# Designing a minibinder against a HutD/Ves family protein

The target is a HutD/Ves family protein from Burkholderiales, or possibly one domain of it.

Target sequence: MQQLSTCDVAPVPWRNGGGLTRELLAWPSPQAWCCRLSVADIGSDGPFSAFPGVVRHFVVLDGDGVVLDFAGRKVEQRPGDAPLVFDGATAPGCRLLGGPVRDLNLMCRGGHGALRPVEGAWRPPHRGLAGLFTRVSGTWRAGADVLALPAQTLLTADPVDGTPWTFEPDAPTALSGWWFSHALSPEDTH

The site combines strand residues of the target, including W27, R36 and R109, with loops carrying R15, P28 to W33, and S49 to P52. The binder, a 65-residue miniprotein, meets it with two helices and a C-terminal tail.

Starting sequence: SYDDLTPAERDAKIDELTYLASKLHFLLKALEKAGAPKEAIEAVRKAFQETEAKAEYLMKDIEDF

All structures and binding effects here are computed predictions, with no experimental measurement behind them. Each design is built on and compared with the template, the best design so far. Residues belong to the binder unless identified as the target's.

## Design 1: D61F

What happens when D61F puts an aromatic ring in the tail?

Result: The substitution is predicted to diminish binding greatly. D61 only grazes target R15, yet with F61 the binder cannot be placed reliably. So slight a contact does not explain the loss.

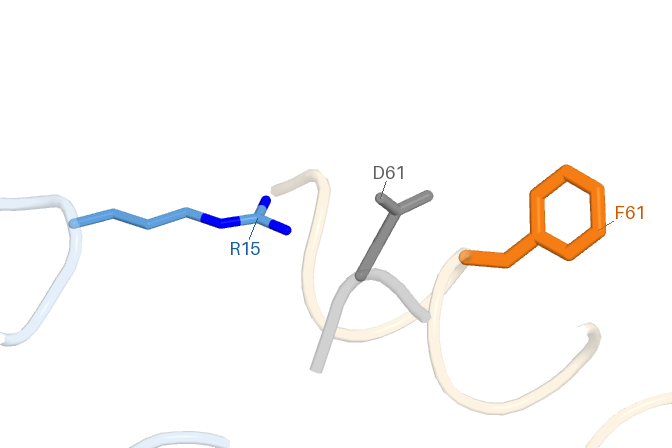
D61F beside target R15, with the variant laid onto the template's pose, the old side chain gray, the new one orange and the target blue. Dashes in these pictures mark polar contacts in a single prediction; the text goes by what most predictions agree on, which may be fewer bonds.

## Design 2: D11M and F65H

How does D11M in helix 1 fare alongside F65H at the tail's tip?

Result: This is a much poorer predicted binder. M11 still rests on target P52, and H65 keeps the contacts with target W14, F48 and S49. Elsewhere, D15 loses its salt bridge to target R109 and E63 loosens from target R15 and S49, which may contribute.

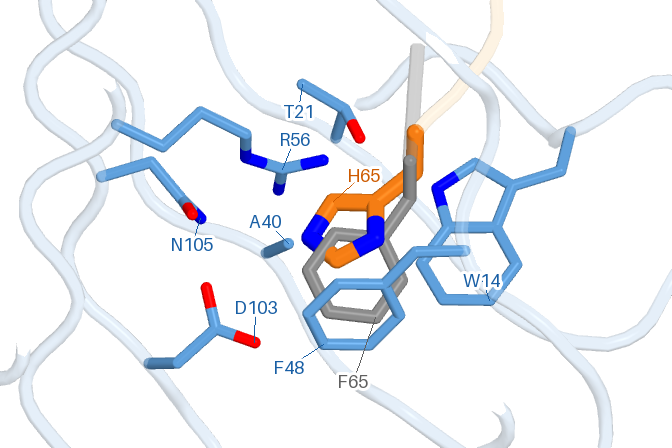
F65H among target W14, T21, A40 and F48.

## Design 3: S22F

What does enlarging a helix 1 side chain with S22F do?

Result: The predicted effect is strongly negative. S22 lies against target W27, whereas the F22 design finds no dependable binding position. The ring may be too bulky for this spot.

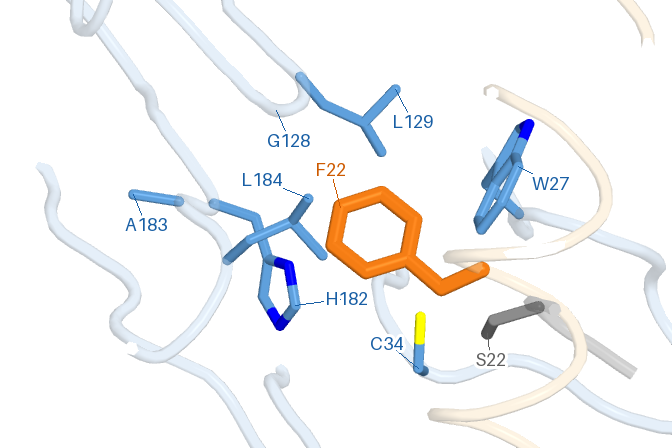
S22F near target W27, C34, H182 and L184.

## Design 4: S22A

And what about S22A at the same position?

Result: This design comes out ahead in the prediction and becomes the template. A22 touches target W27 just as serine does. Alanine probably suits because it stays small, favors a helix and spares a hydroxyl from burial against the ring.

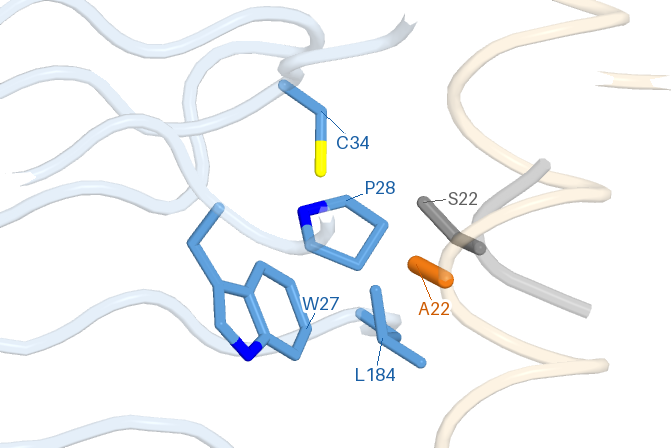
S22A near target W27, P28, C34 and L184.

## Design 5: A55L and M59F

How does helix 2 respond to A55L with M59F?

Result: The pair is predicted to be very harmful. In the template, A55 sits on target A32 and M59 on target W33; afterward, no convincing complex forms. Crowding is plausible, though either substitution could be responsible.

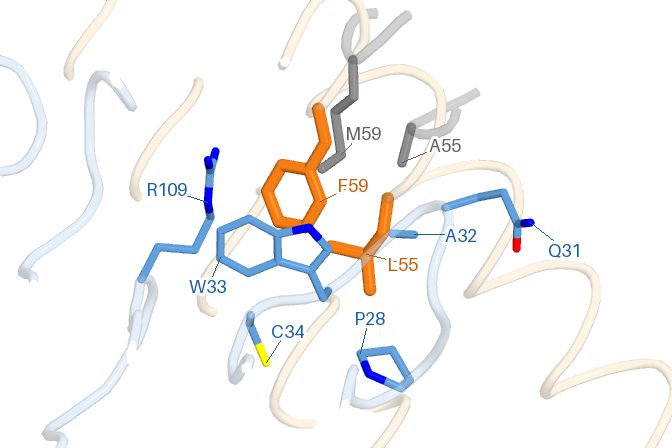
A55L and M59F near target Q31, A32, W33 and R109.

## Design 6: D15N and E56R

What follows when D15N and E56R remove an acid from each helix?

Result: The design falls far behind in the prediction. The salt bridge from D15 to target R109 dwindles to a glancing touch, while R56 stays against target Q31. Losing the bridge may matter, as may the charge reversal.

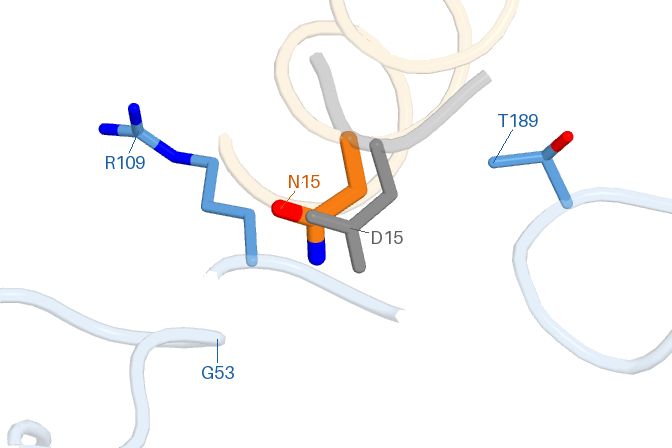
D15N near target G53 and R109.

## Design 7: D11W and E52H

What if D11W and E52H give each helix another ring?

Result: Predicted binding drops sharply. D11 ordinarily meets target P52, and E52 hydrogen-bonds to target S29. The variant's placement is too uncertain to show what either new ring does.

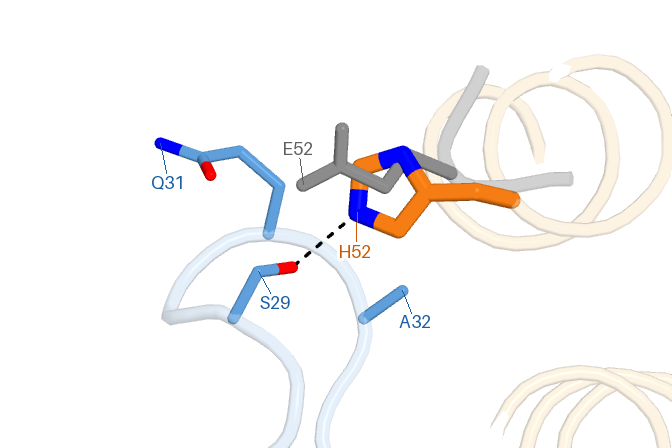
E52H near target S29, Q31 and A32.

## Design 8: D15V and Y19L

How do two aliphatic substitutions in helix 1, D15V and Y19L, fare?

Result: They are predicted to boost binding, and both enter the template. V15 trades the salt bridge for packing against target G53 and R109. Where Y19 only skims target L184, L19 settles on target C34 and G110. K29 also gains a salt bridge to target D158. Closer nonpolar packing may outweigh the lost charge pair, but neither substitution can be credited alone.

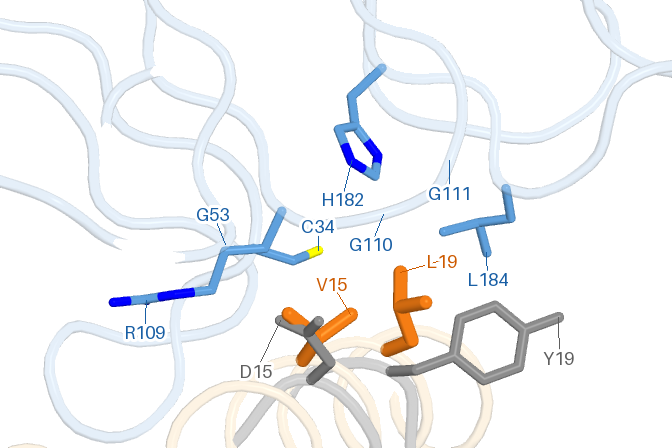
D15V and Y19L near target C34, G53, R109 and G110.

## Design 9: L19K and E56Q

What do L19K in helix 1 and E56Q in helix 2 do together?

Result: The predicted effect is negative. K19 forms a salt bridge with target D188 but gives up leucine's packing on target C34 and G110. Q56 loses the backbone hydrogen bond to target Q31. The new bridge apparently cannot repay these losses.

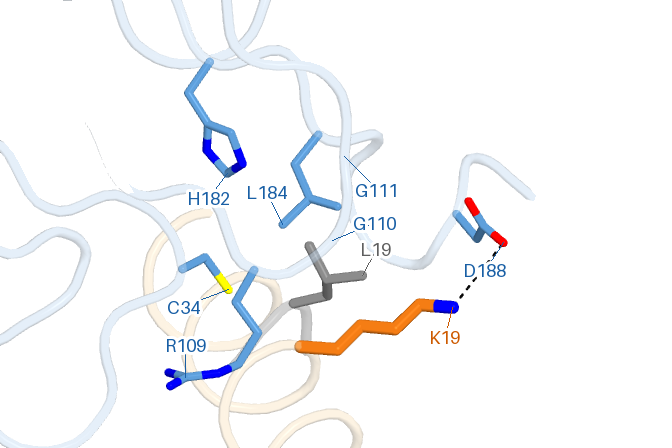
L19K near target C34, G110 and D188.

## Design 10: A21V and E52Q

Where does A21V in helix 1, paired with E52Q, leave the design?

Result: It is a poorer predicted binder. V21 presses on target P28 and A32, which alanine hardly reaches, and Q52 keeps the hydrogen bond to target S29. However, F26 loses contact with target P159 and K29 loosens from target D158, suggesting that helix 1 shifts.

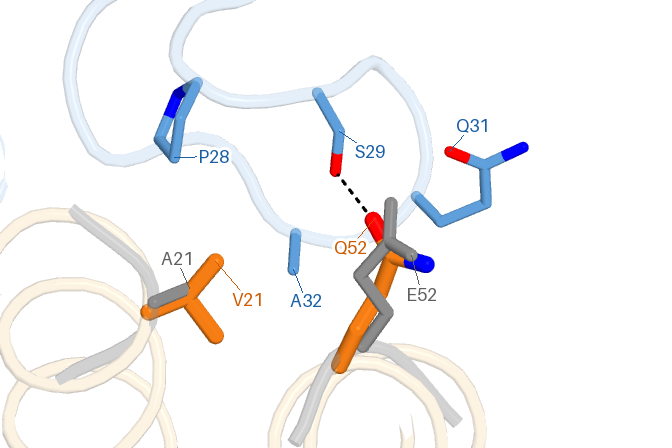
A21V and E52Q near target P28, S29, Q31 and A32.

## Design 11: A21I and E56D

What about the larger A21I together with the shorter E56D?

Result: The combination is predicted to diminish binding markedly. I21 reaches target P28, but D56 lacks the backbone hydrogen bond to target Q31. L19 also leaves target C34, and H25 leaves target D158. Extra bulk at position 21 may again displace the helix.

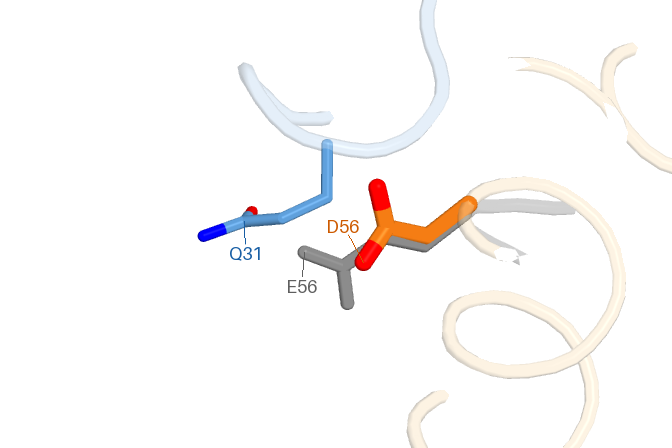
E56D beside target Q31.

## Design 12: F26I and F48Y

What comes of replacing a phenylalanine in each helix, through F26I and F48Y?

Result: The pair is predicted to be harmless, with no clear gain, so the template stays. I26 retains target W27 and G128 while releasing target P159 and L184. Y48 covers target P28 as phenylalanine does, so the important packing seems to survive.

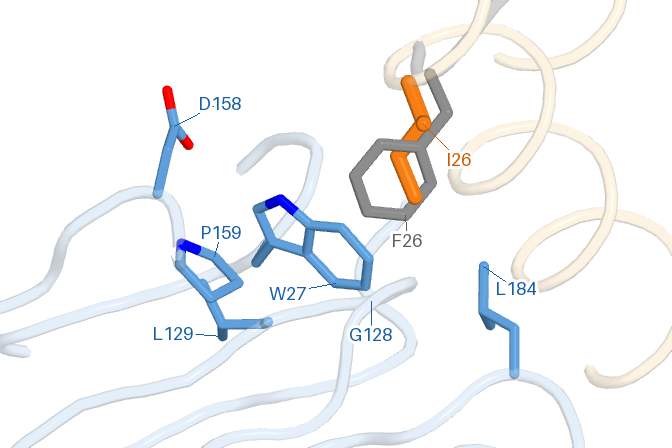
F26I near target W27, G128, P159 and L184.

## Design 13: F26T and F48I

And if the same positions take F26T and F48I?

Result: This version comes out behind in the prediction. T26 merely brushes target W27 and L184, and I48 loses target P28 without finding another lasting partner. These side chains are probably too short to maintain the packing.

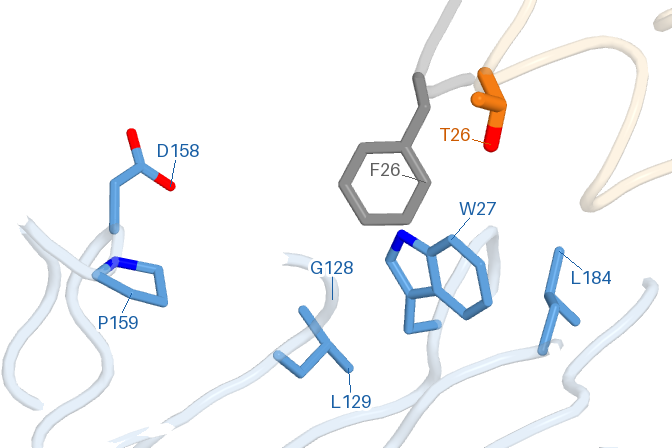
F26T near target W27, G128, P159 and L184.

## Design 14: F26M and D64P

What is the effect of F26M in helix 1 with D64P in the tail?

Result: This is a better predicted binder and becomes the template. M26 keeps only target W27 among phenylalanine's partners. P64 replaces a salt bridge to target R36 with a backbone hydrogen bond, and F65 gains target V12. Proline may steady the tail, though its effect cannot be separated from methionine's.

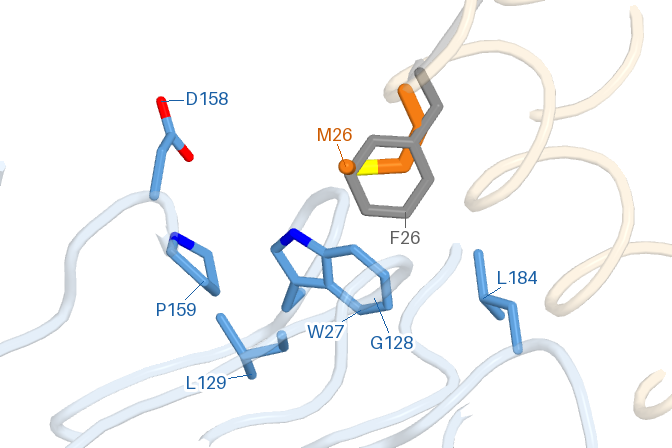
F26M near target W27, G128, P159 and L184.

## Design 15: K29R

Does exchanging one base for another in helix 1, K29R, matter?

Result: The predicted effect is neutral, and the template keeps lysine. Both residues form a salt bridge with target D158, so the charge seems to count more than its carrier.

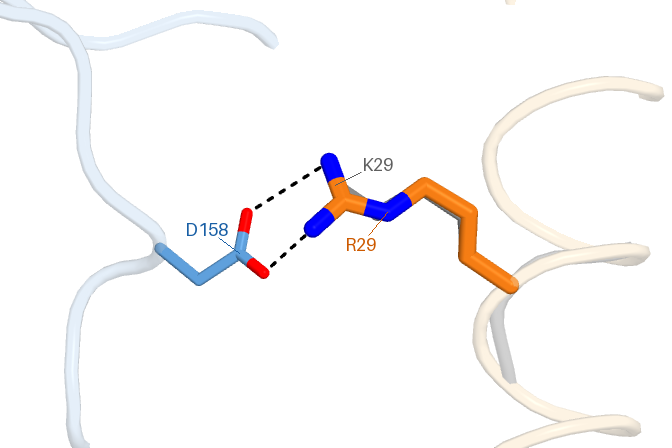
K29R beside target D158.

## Design 16: E52M and I62V

How do E52M in helix 2 and I62V in the tail perform?

Result: Together they are predicted to be harmful. M52 lies against target P28 and A32 but loses glutamate's hydrogen bond to target S29. Position 62 scarcely meets target R109 either way, making the missing bond the likelier cause.

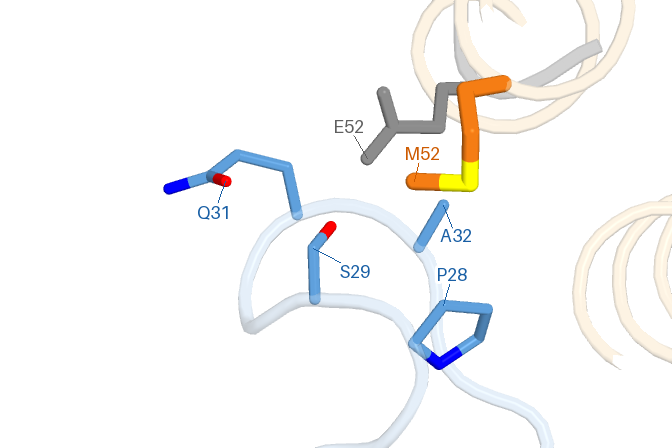
E52M near target P28, S29, Q31 and A32.

## Design 17: A22F and P64V

What happens with A22F in helix 1 and P64V in the tail?

Result: The design is a far poorer predicted binder. F22 reaches further, to target C34, G128 and H182, but L19 loses target C34. V64 touches target R36 without proline's backbone hydrogen bond, and F65 leaves target V12 and T21. The ring may gain its contacts at its neighbors' expense, while the tail may loosen.

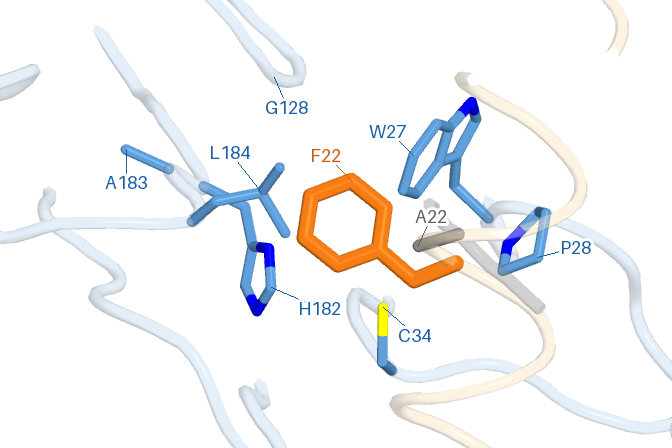
A22F among target W27, C34, G128, H182 and L184.

## Design 18: A55G

What does removing a methyl group from helix 2 with A55G do?

Result: Predicted binding is essentially unchanged, and the template stays. G55 gives up target A32 and only grazes target Q31. A backbone hydrogen bond from E56 to target Q31 and new packing of M59 on target R109 may compensate.

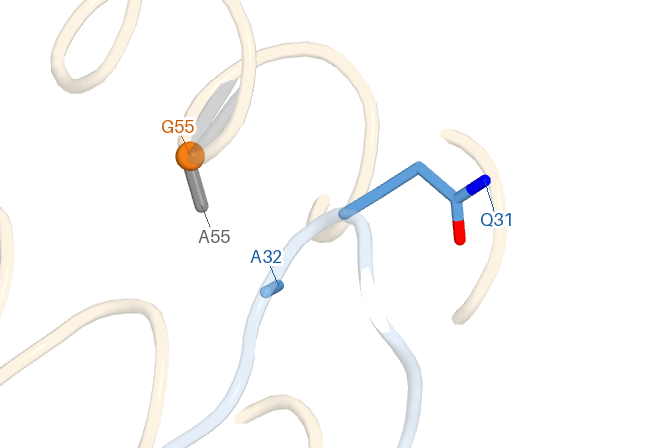
A55G near target Q31 and A32.

## The final design

Design 14 is the best overall. It carries D15V, Y19L, S22A, F26M and D64P, has a confidently modelled interface, and is a far better predicted binder than the start.

Final sequence: SYDDLTPAERDAKIVELTLLAAKLHMLLKALEKAGAPKEAIEAVRKAFQETEAKAEYLMKDIEPF

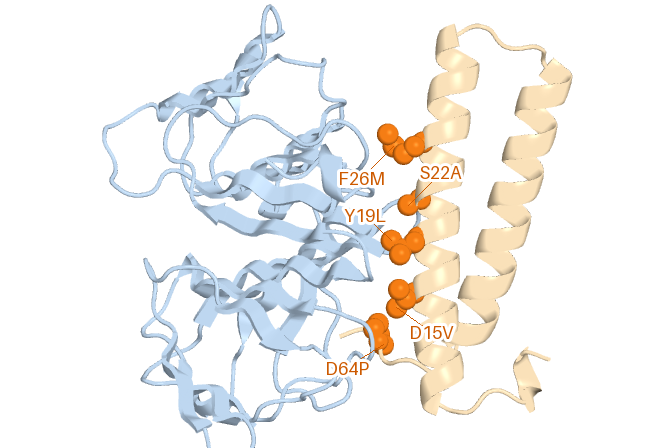
The whole final complex, with the target pale blue, the binder pale orange and side chains that differ from the start as orange spheres.

## What this target wants from a binder

The predictions favor a compact, largely nonpolar face on helix 1. The clearest case is alanine at position 22, against target W27. V15 and L19, favored as a pair, cover target G53, R109, C34 and G110. Position 26 accepts phenylalanine, isoleucine or methionine against target W27, and position 29 takes lysine or arginine opposite target D158.

On helix 2, the favored designs keep an aromatic ring at 48 over target P28, methionine at 59 over target W33, and glutamates at 52 and 56 beside target S29 and Q31. In the tail, the best design has P64 at target R36 and F65 against target W14. These preferences rest on paired substitutions and are less certain.

The predictions argue against phenylalanine at 22 or 61 and, more tentatively, against added bulk at 21 or 55, lysine at 19, and shrinking both 26 and 48. A new contact appears worthwhile only when the rest of the interface stays well seated.